# Tuning a Two-Helix Minibinder Against an Ead/Ea22-like Family Protein

The target is an Ead/Ea22-like family protein, and the binder is a minibinder of 76 residues.

Target sequence: MSAINHQELRELATDLQRMATPQKLLAFRAMLSPSAVLALLDELEHARTMAPAIRLTLHHEIKDFCATLESPGEPETPEAMQQVLLQRIDNVFDFFLNQQGTTA

Starting binder sequence: DERREAAEDFLEFFEDAAERFQRAQRRRLAEVEASPESSDDEKARERRRVRRADRRARRLRRILQQLFRFLFRPAA

In silico complex, binder last:
């Protein structure tokens, strides 16, 4: 079983959606062997499983960064900036998780 | 797509915020260094704070850039 080149697979799928040719269909089918499909599913499950841990790690890194800041006077405080960054990074992860399936 | 745009918007927001805070911290450091009332220990402490903040900003930027490239690879 060989590893799948995600970029090559995406390019072929995009080309097929735009204009299919027998040659492109053969190449796409060769990349999608049963073992290749199983490897893709494993990668997706791993990424979804790791997402909560990665999000938690980013929360800690954001908190550590904001802890080095001191208020410049006005208008922003390190605590306000931390809250905004945490909320925004959570929104980015929500886009990642929601675009790949139902909320779980 | 929309996921890549959200990640790019986050990085832009983070960069702008980091610059604003870094500029203010450097201004405060300059005031402490110019003050005859500040001790050498206070000046050294402020220099370390600014260096630590700069290192943390660079670390977070690198982590975000690598993570977003992995999670939201361009389609083109």
């Amino acid at each position: 079983m060989s590893a799948i080149n995600h970029q090559e697979l995406r390019e072929l799928a995009t080309d097929l959606q735009r204009m299919a040719t027998p040659q492109k269909l053969l190449a796409f089918r060769a990349m999608l062997s049963p073992s290749a499909v199983l490897a893709l599913l494993d990668e997706l499950e791993h990424a979804r499983t790791m997402a909560p841990a990665i999000r938690l790690t980013l929360h800690h890194e954001i908190k550590d960064f904001c802890a080095t800041l001191e208020s410049p006077g006005e208008p922003e405080t390190p605590e306000a900036m931390q809250q905004v960054l945490l909320q925004r990074i959570d929104n980015v992860f929500d886009f990642f998780l929601n675009q790949q399936g139902t909320t779980a | 797509d929309e996921r890549r745009e959200a990640a790019e918007d986050f990085l832009e927001f983070f960069e702008d915020a980091a610059e604003r805070f870094q500029r203010a911290q450097r201004r405060r450091l300059a005031e402490v260094e110019a003050s005859p009332e500040s001790s050498d220990d206070e000046k050294a402490r402020e220099r370390r704070r600014v260096r630590r903040a700069d290192r943390r900003a660079r670390r977070l930027r690198r982590i975000l850039q690598q993570l977003f490239r992995f999670l939201f690879r361009p389609a083109a």

Every structure and every change in binding described here is a computational prediction, and none of it has been tested in an assay.

## The far end of helix 2

The first mutant, made from the starting design, combines L64H + L71W, both on the binder's helix 2. Predicted affinity falls sharply, so the starting design remains the best design so far. Before the change, L64 only brushes target L58 and I89, while L71 packs against target F96. Afterwards the model cannot place the complex with confidence, so there are no new contacts to read. Histidine's polarity may suit the nonpolar surroundings of L64 poorly, but the pair cannot show which substitution does the harm.

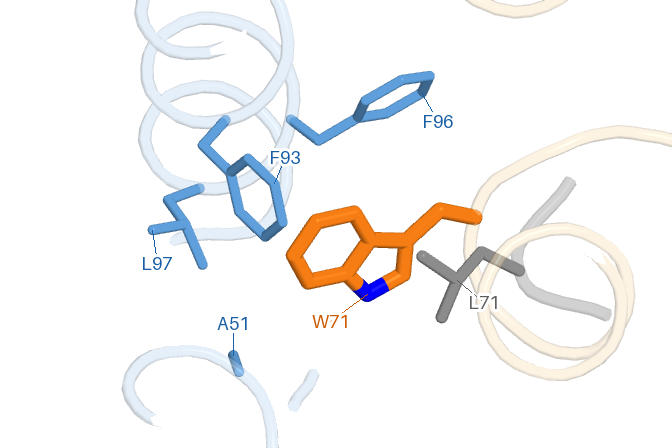
Binder substitution L71W, with the old side chain in gray, the new one in orange and target residues A51, F93, F96 and L97 in blue. Throughout, dashed lines are the polar contacts of just the one model drawn; the text counts only contacts that most of the models share.

The next mutant carries F70L, also on helix 2. Predicted affinity stays about where it was, and the substitution is not kept. In the starting design F70 has no lasting contact with the target, and L70 has none either. Exchanging one nonpolar side chain for another probably matters little where neither one touches the partner.

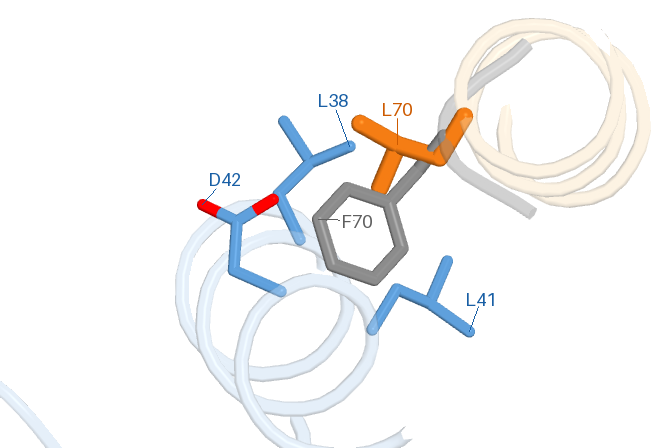
Binder substitution F70L, shown with target residues L38, L41 and D42.

L67H changes a helix 2 residue that sits against target I54, L58 and F93. Predicted affinity rises, and L67H is carried into the best design so far. The local contacts do not explain this, because H67 keeps only I54. Other binder residues gain contacts: R27 forms a salt bridge with target E74, L60 packs against E61, and L64 now packs against L58. F21 loses P72 and R56 loses D64. The new contacts may contribute to the gain, but the model does not separate their effects.

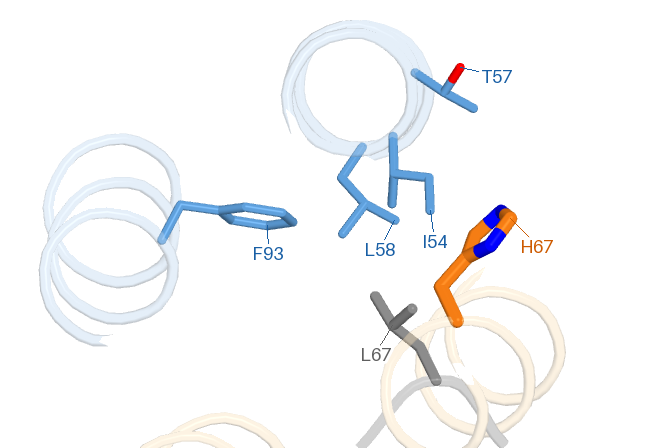
Binder substitution L67H, shown with target residues I54, T57, L58 and F93.

## The middle of the two helices

The next mutant joins F13L on helix 1 to R56N on helix 2. Its predicted affinity falls, so the best design so far stands. F13 packs against target M81, V84, L85 and R88, whereas L13 keeps only L85 and R88. R56 rests on F65 and T68, which N56 merely grazes. Both new side chains are smaller than the ones they replace, which may account for the lost contact, though the two effects cannot be told apart.

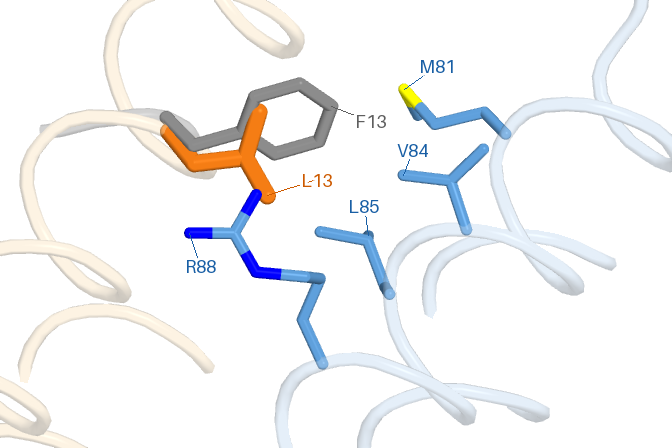
Binder substitution F13L, shown with target residues M81, V84, L85 and R88.

A76Q alters the last residue of the binder, in a loop. Predicted affinity is essentially unchanged, and the substitution is not adopted. Neither A76 nor Q76 has a lasting contact with the target. Elsewhere, binder E46 no longer sits close to the like-charged target E70, yet this brings no visible benefit.

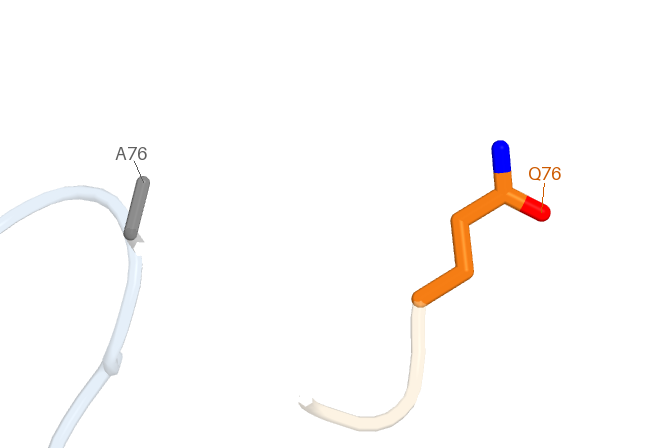
Binder substitution A76Q, where no target residue is close enough to be drawn.

F13D + R56D returns to the same two positions with acidic side chains. Once more predicted affinity falls, and the best design so far is unchanged. D13 forms a salt bridge with target R88 but gives up M81, V84 and L85. D56 keeps F65 and loses T68. A small charged side chain is probably a poor substitute for phenylalanine beside nonpolar residues, even with a basic partner nearby. Because R56 changes too, the fall cannot be pinned on F13 here.

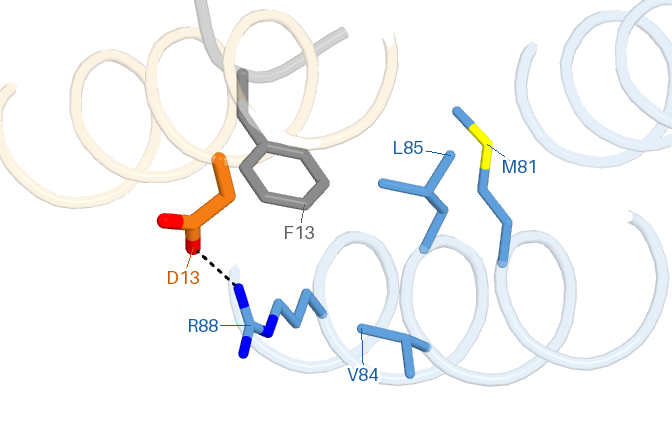
Binder substitution F13D, shown with target residues M81, V84, L85 and R88.

Further along helix 1, F21L is paired with A24S. This mutant also drops in predicted affinity and is set aside. F21 spans target L69, E76, T77, P78 and M81, while L21 reaches only F65 and L69. A24 packs against E74, but S24 just grazes E74 and P75. The smaller leucine may cover less of the target than phenylalanine does, although the serine could also play a part.

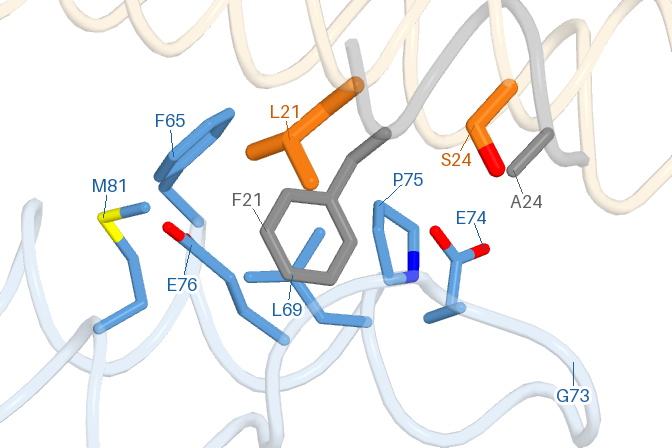
Binder substitutions F21L and A24S, shown with target residues F65, L69, G73, E74, P75, E76 and M81.

## The nonpolar core and its charged edge

L64N tests position 64 of helix 2 by itself. Predicted affinity falls steeply, and the best design so far keeps its leucine. There, L64 packs against target L58. With N64, the model finds no dependable placement for the complex. A polar asparagine is probably a poor match for a leucine partner, and this time no second substitution shares the blame.

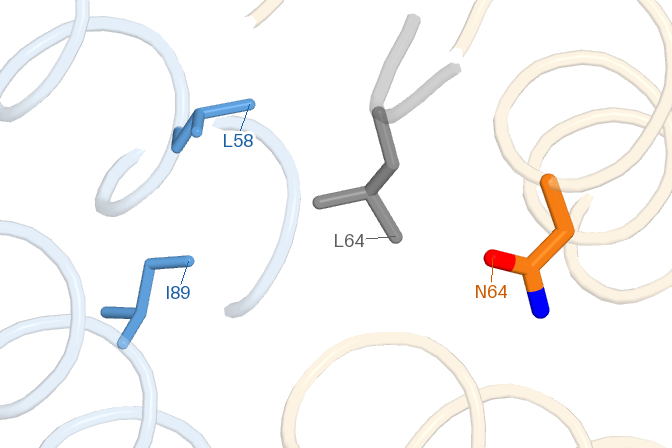
Binder substitution L64N, shown with target residues L58 and I89.

A57I enlarges a small helix 2 residue that faces target F65. The result is lower predicted affinity, so A57 stays. I57 still packs against F65, but contacts on helix 1 disappear: F13 loses M81, and F21 loses E76 and T77. The bulkier isoleucine may crowd a place that suits alanine, disturbing neighbors that matter more.

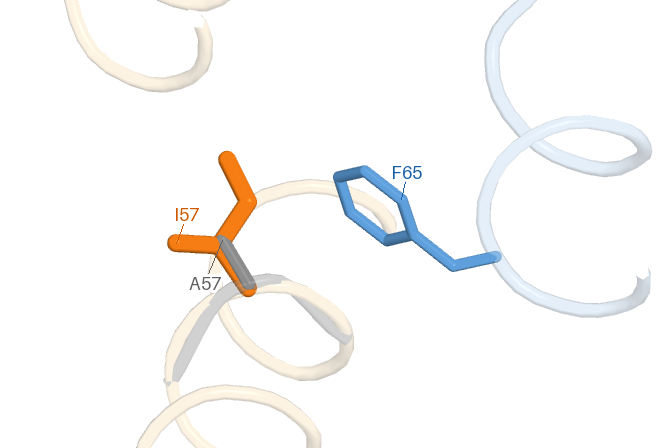
Binder substitution A57I, shown with target residue F65.

F13E changes only position 13. Predicted affinity falls, and F13 is retained. As with aspartate, the new side chain forms a salt bridge with target R88 and packs against it, but loses M81, V84 and L85. R27 also loses its salt bridge with E74. With R56 left alone, this mutant shows that an acid at position 13 is unfavorable in the model on its own. One charge pair apparently does not repay the lost nonpolar contact.

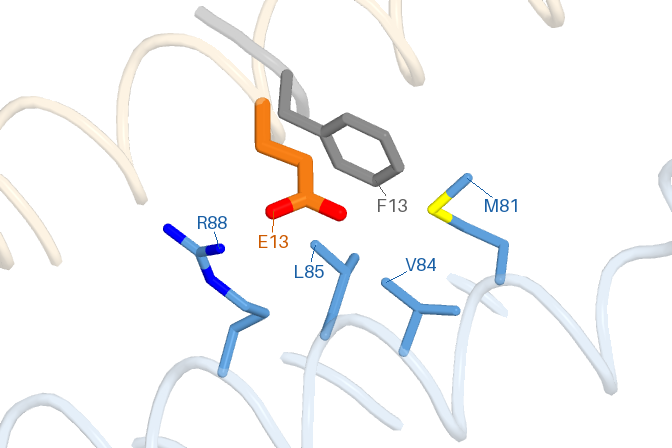
Binder substitution F13E, shown with target residues M81, V84, L85 and R88.

The following mutant carries F10V on helix 1 and R59Y on helix 2. Predicted affinity falls by a large margin, and neither substitution is kept. In the best design so far, F10 packs against target L85, R88 and I89, and R59 makes a salt bridge with E61. The mutant has no trustworthy predicted pose. Valine is smaller than phenylalanine, and tyrosine lacks arginine's positive charge, so either loss could matter.

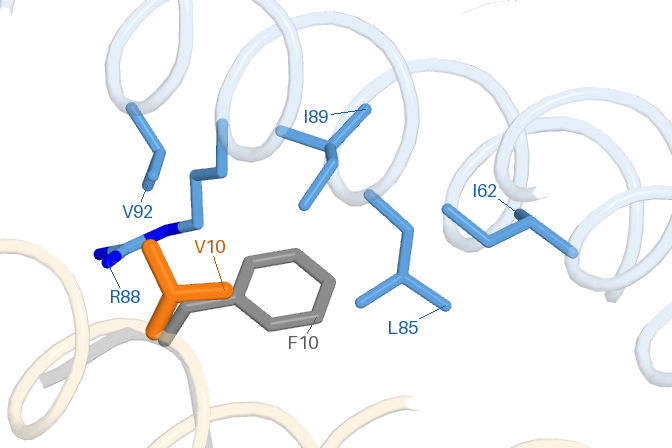
Binder substitution F10V, shown with target residues I62, L85, R88, I89 and V92.

A17D + I63N places a polar side chain on each helix. Predicted affinity again falls a long way, leaving the best design so far in place. Before the change, A17 packs against target M81 and I63 against E61. Afterwards the predicted pose is too uncertain to interpret. A negative charge beside M81 is a likely problem, but the loss of nonpolar I63 may be just as important.

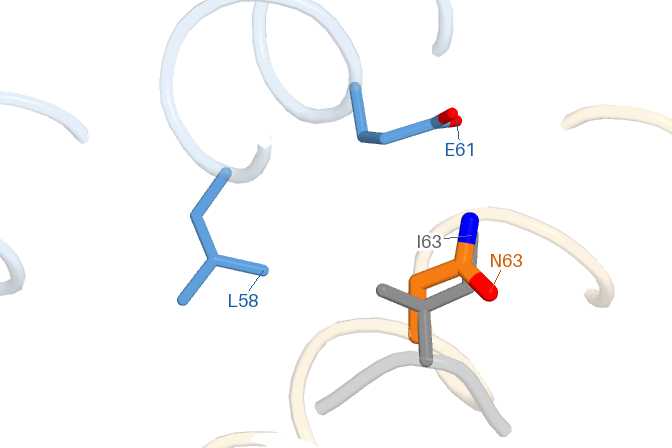
Binder substitution I63N, shown with target residues L58 and E61.

## Where the binder's two ends meet the target

R3Q + A6V changes the start of helix 1. Predicted affinity barely moves, and the pair is not carried forward. R3 packs against target F95, F96 and Q99, and Q3 keeps all but F96. A6 touches F95, and the larger V6 adds V92. One contact is lost and one gained, which may be why the two designs come out level.

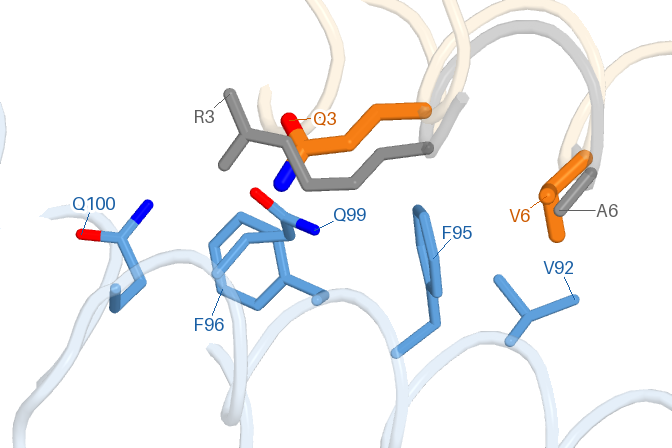
Binder substitutions R3Q and A6V, shown with target residues V92, F95, F96, Q99 and Q100.

H67L + R73P reverses the earlier change at position 67 and adds a proline near the end of helix 2. Predicted affinity falls sharply, so H67 and R73 both stay. L67 recovers target L58 and F93 while keeping I54, yet this does not rescue the mutant. R73 loses its salt bridge with E43, and P73 only brushes R10. Losing that charge pair may hurt, but the two substitutions cannot be judged separately.

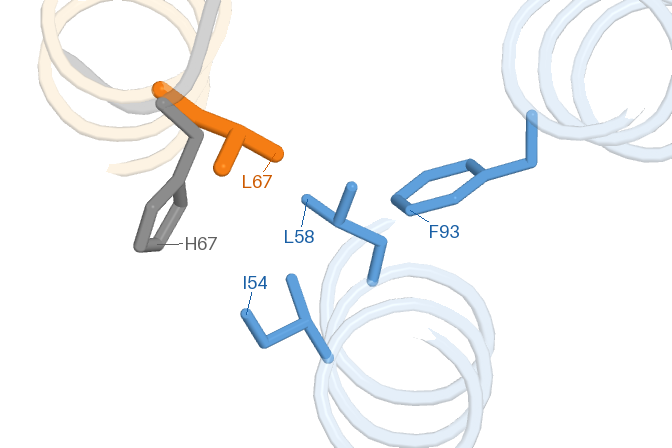
Binder substitution H67L, shown with target residues I54, L58 and F93.

D1S + R3A alters the binder's first residues. Predicted affinity improves, and both substitutions join L67H in the best design so far. Residue 1 has no lasting target contact before or after. A3 keeps F95 and F96 but gives up Q99. A6 and A7 gain V92, and P74 gains E43, while R27 loses E74 and both F68 and F72 lose V92. A small nonpolar alanine may sit well beside two phenylalanines, though D1S could contribute in ways the contacts do not show.

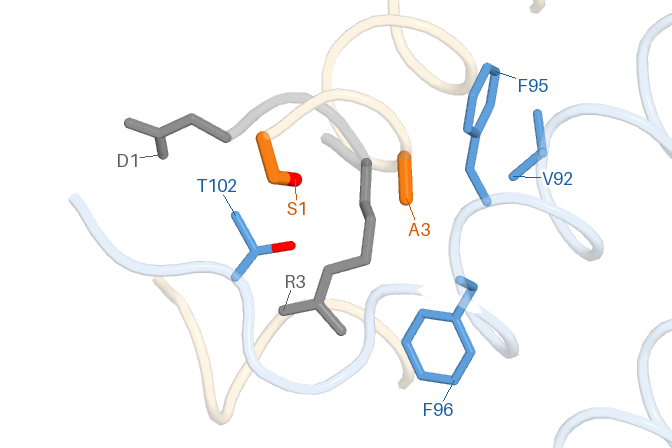
Binder substitutions R3A and D1S, shown with target residues V92, F95, F96 and T102.

E2Q removes a negative charge next door. Predicted affinity holds steady, and E2 is kept. Both E2 and Q2 pack against target F95, so the charge itself appears to matter little here.

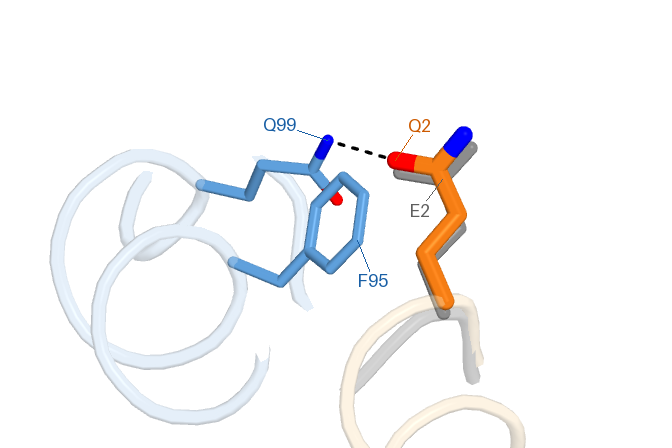
Binder substitution E2Q, shown with target residues F95 and Q99.

The overall best design therefore carries D1S + R3A + L67H, and its predicted affinity is far higher than that of the starting design.

Final binder sequence: SEAREAAEDFLEFFEDAAERFQRAQRRRLAEVEASPESSDDEKARERRRVRRADRRARRLRRILQQHFRFLFRPAA

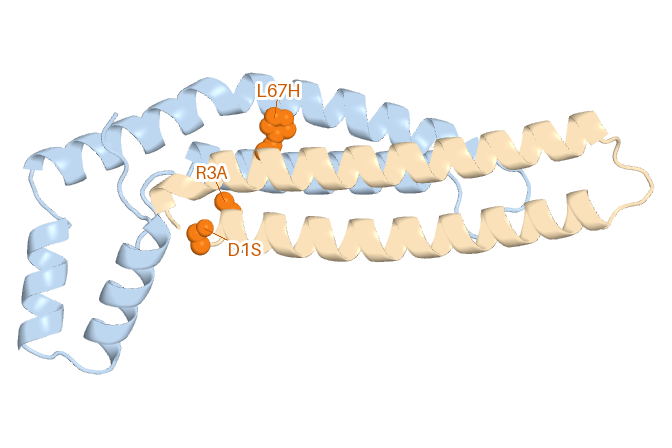
The whole final complex, with the target in pale blue, the binder in pale orange and the side chains that differ from the start as orange spheres.

## What this target wants from a binder

The predictions favor a nonpolar core shared by both helices. On helix 1, F13 should stay a large aromatic: glutamate alone lowers predicted affinity, and the mutants with aspartate or leucine fall too, though each also changes R56. F10 and F21 look similar in kind, facing target L85 and I89 and target L69 and M81, but their evidence comes only from paired substitutions. On helix 2, L64 should remain nonpolar beside L58, since asparagine alone is very damaging.

Size matters as well as polarity. A57 is best left small against F65. At position 3, alanine beside F95 and F96 accompanies a gain, while glutamine, tested with A6V, brings none. Position 67 is a caution against counting contacts: histidine touches less of the target than leucine, yet is predicted to bind better.

Around this core, the final model pairs basic binder residues with target acids: R20 with E76, R56 with E61 and D64, and R59 with E61. Keeping them is sensible, but no substitution tests any of them alone. What to avoid is clearer: polar or acidic side chains in the nonpolar core, and extra bulk at A57. E2Q and A76Q change little, so those positions offer freedom rather than gain. F70L was also neutral, but F70 touches H46, A47, M50 and I54 in the final model, so that tolerance may no longer hold.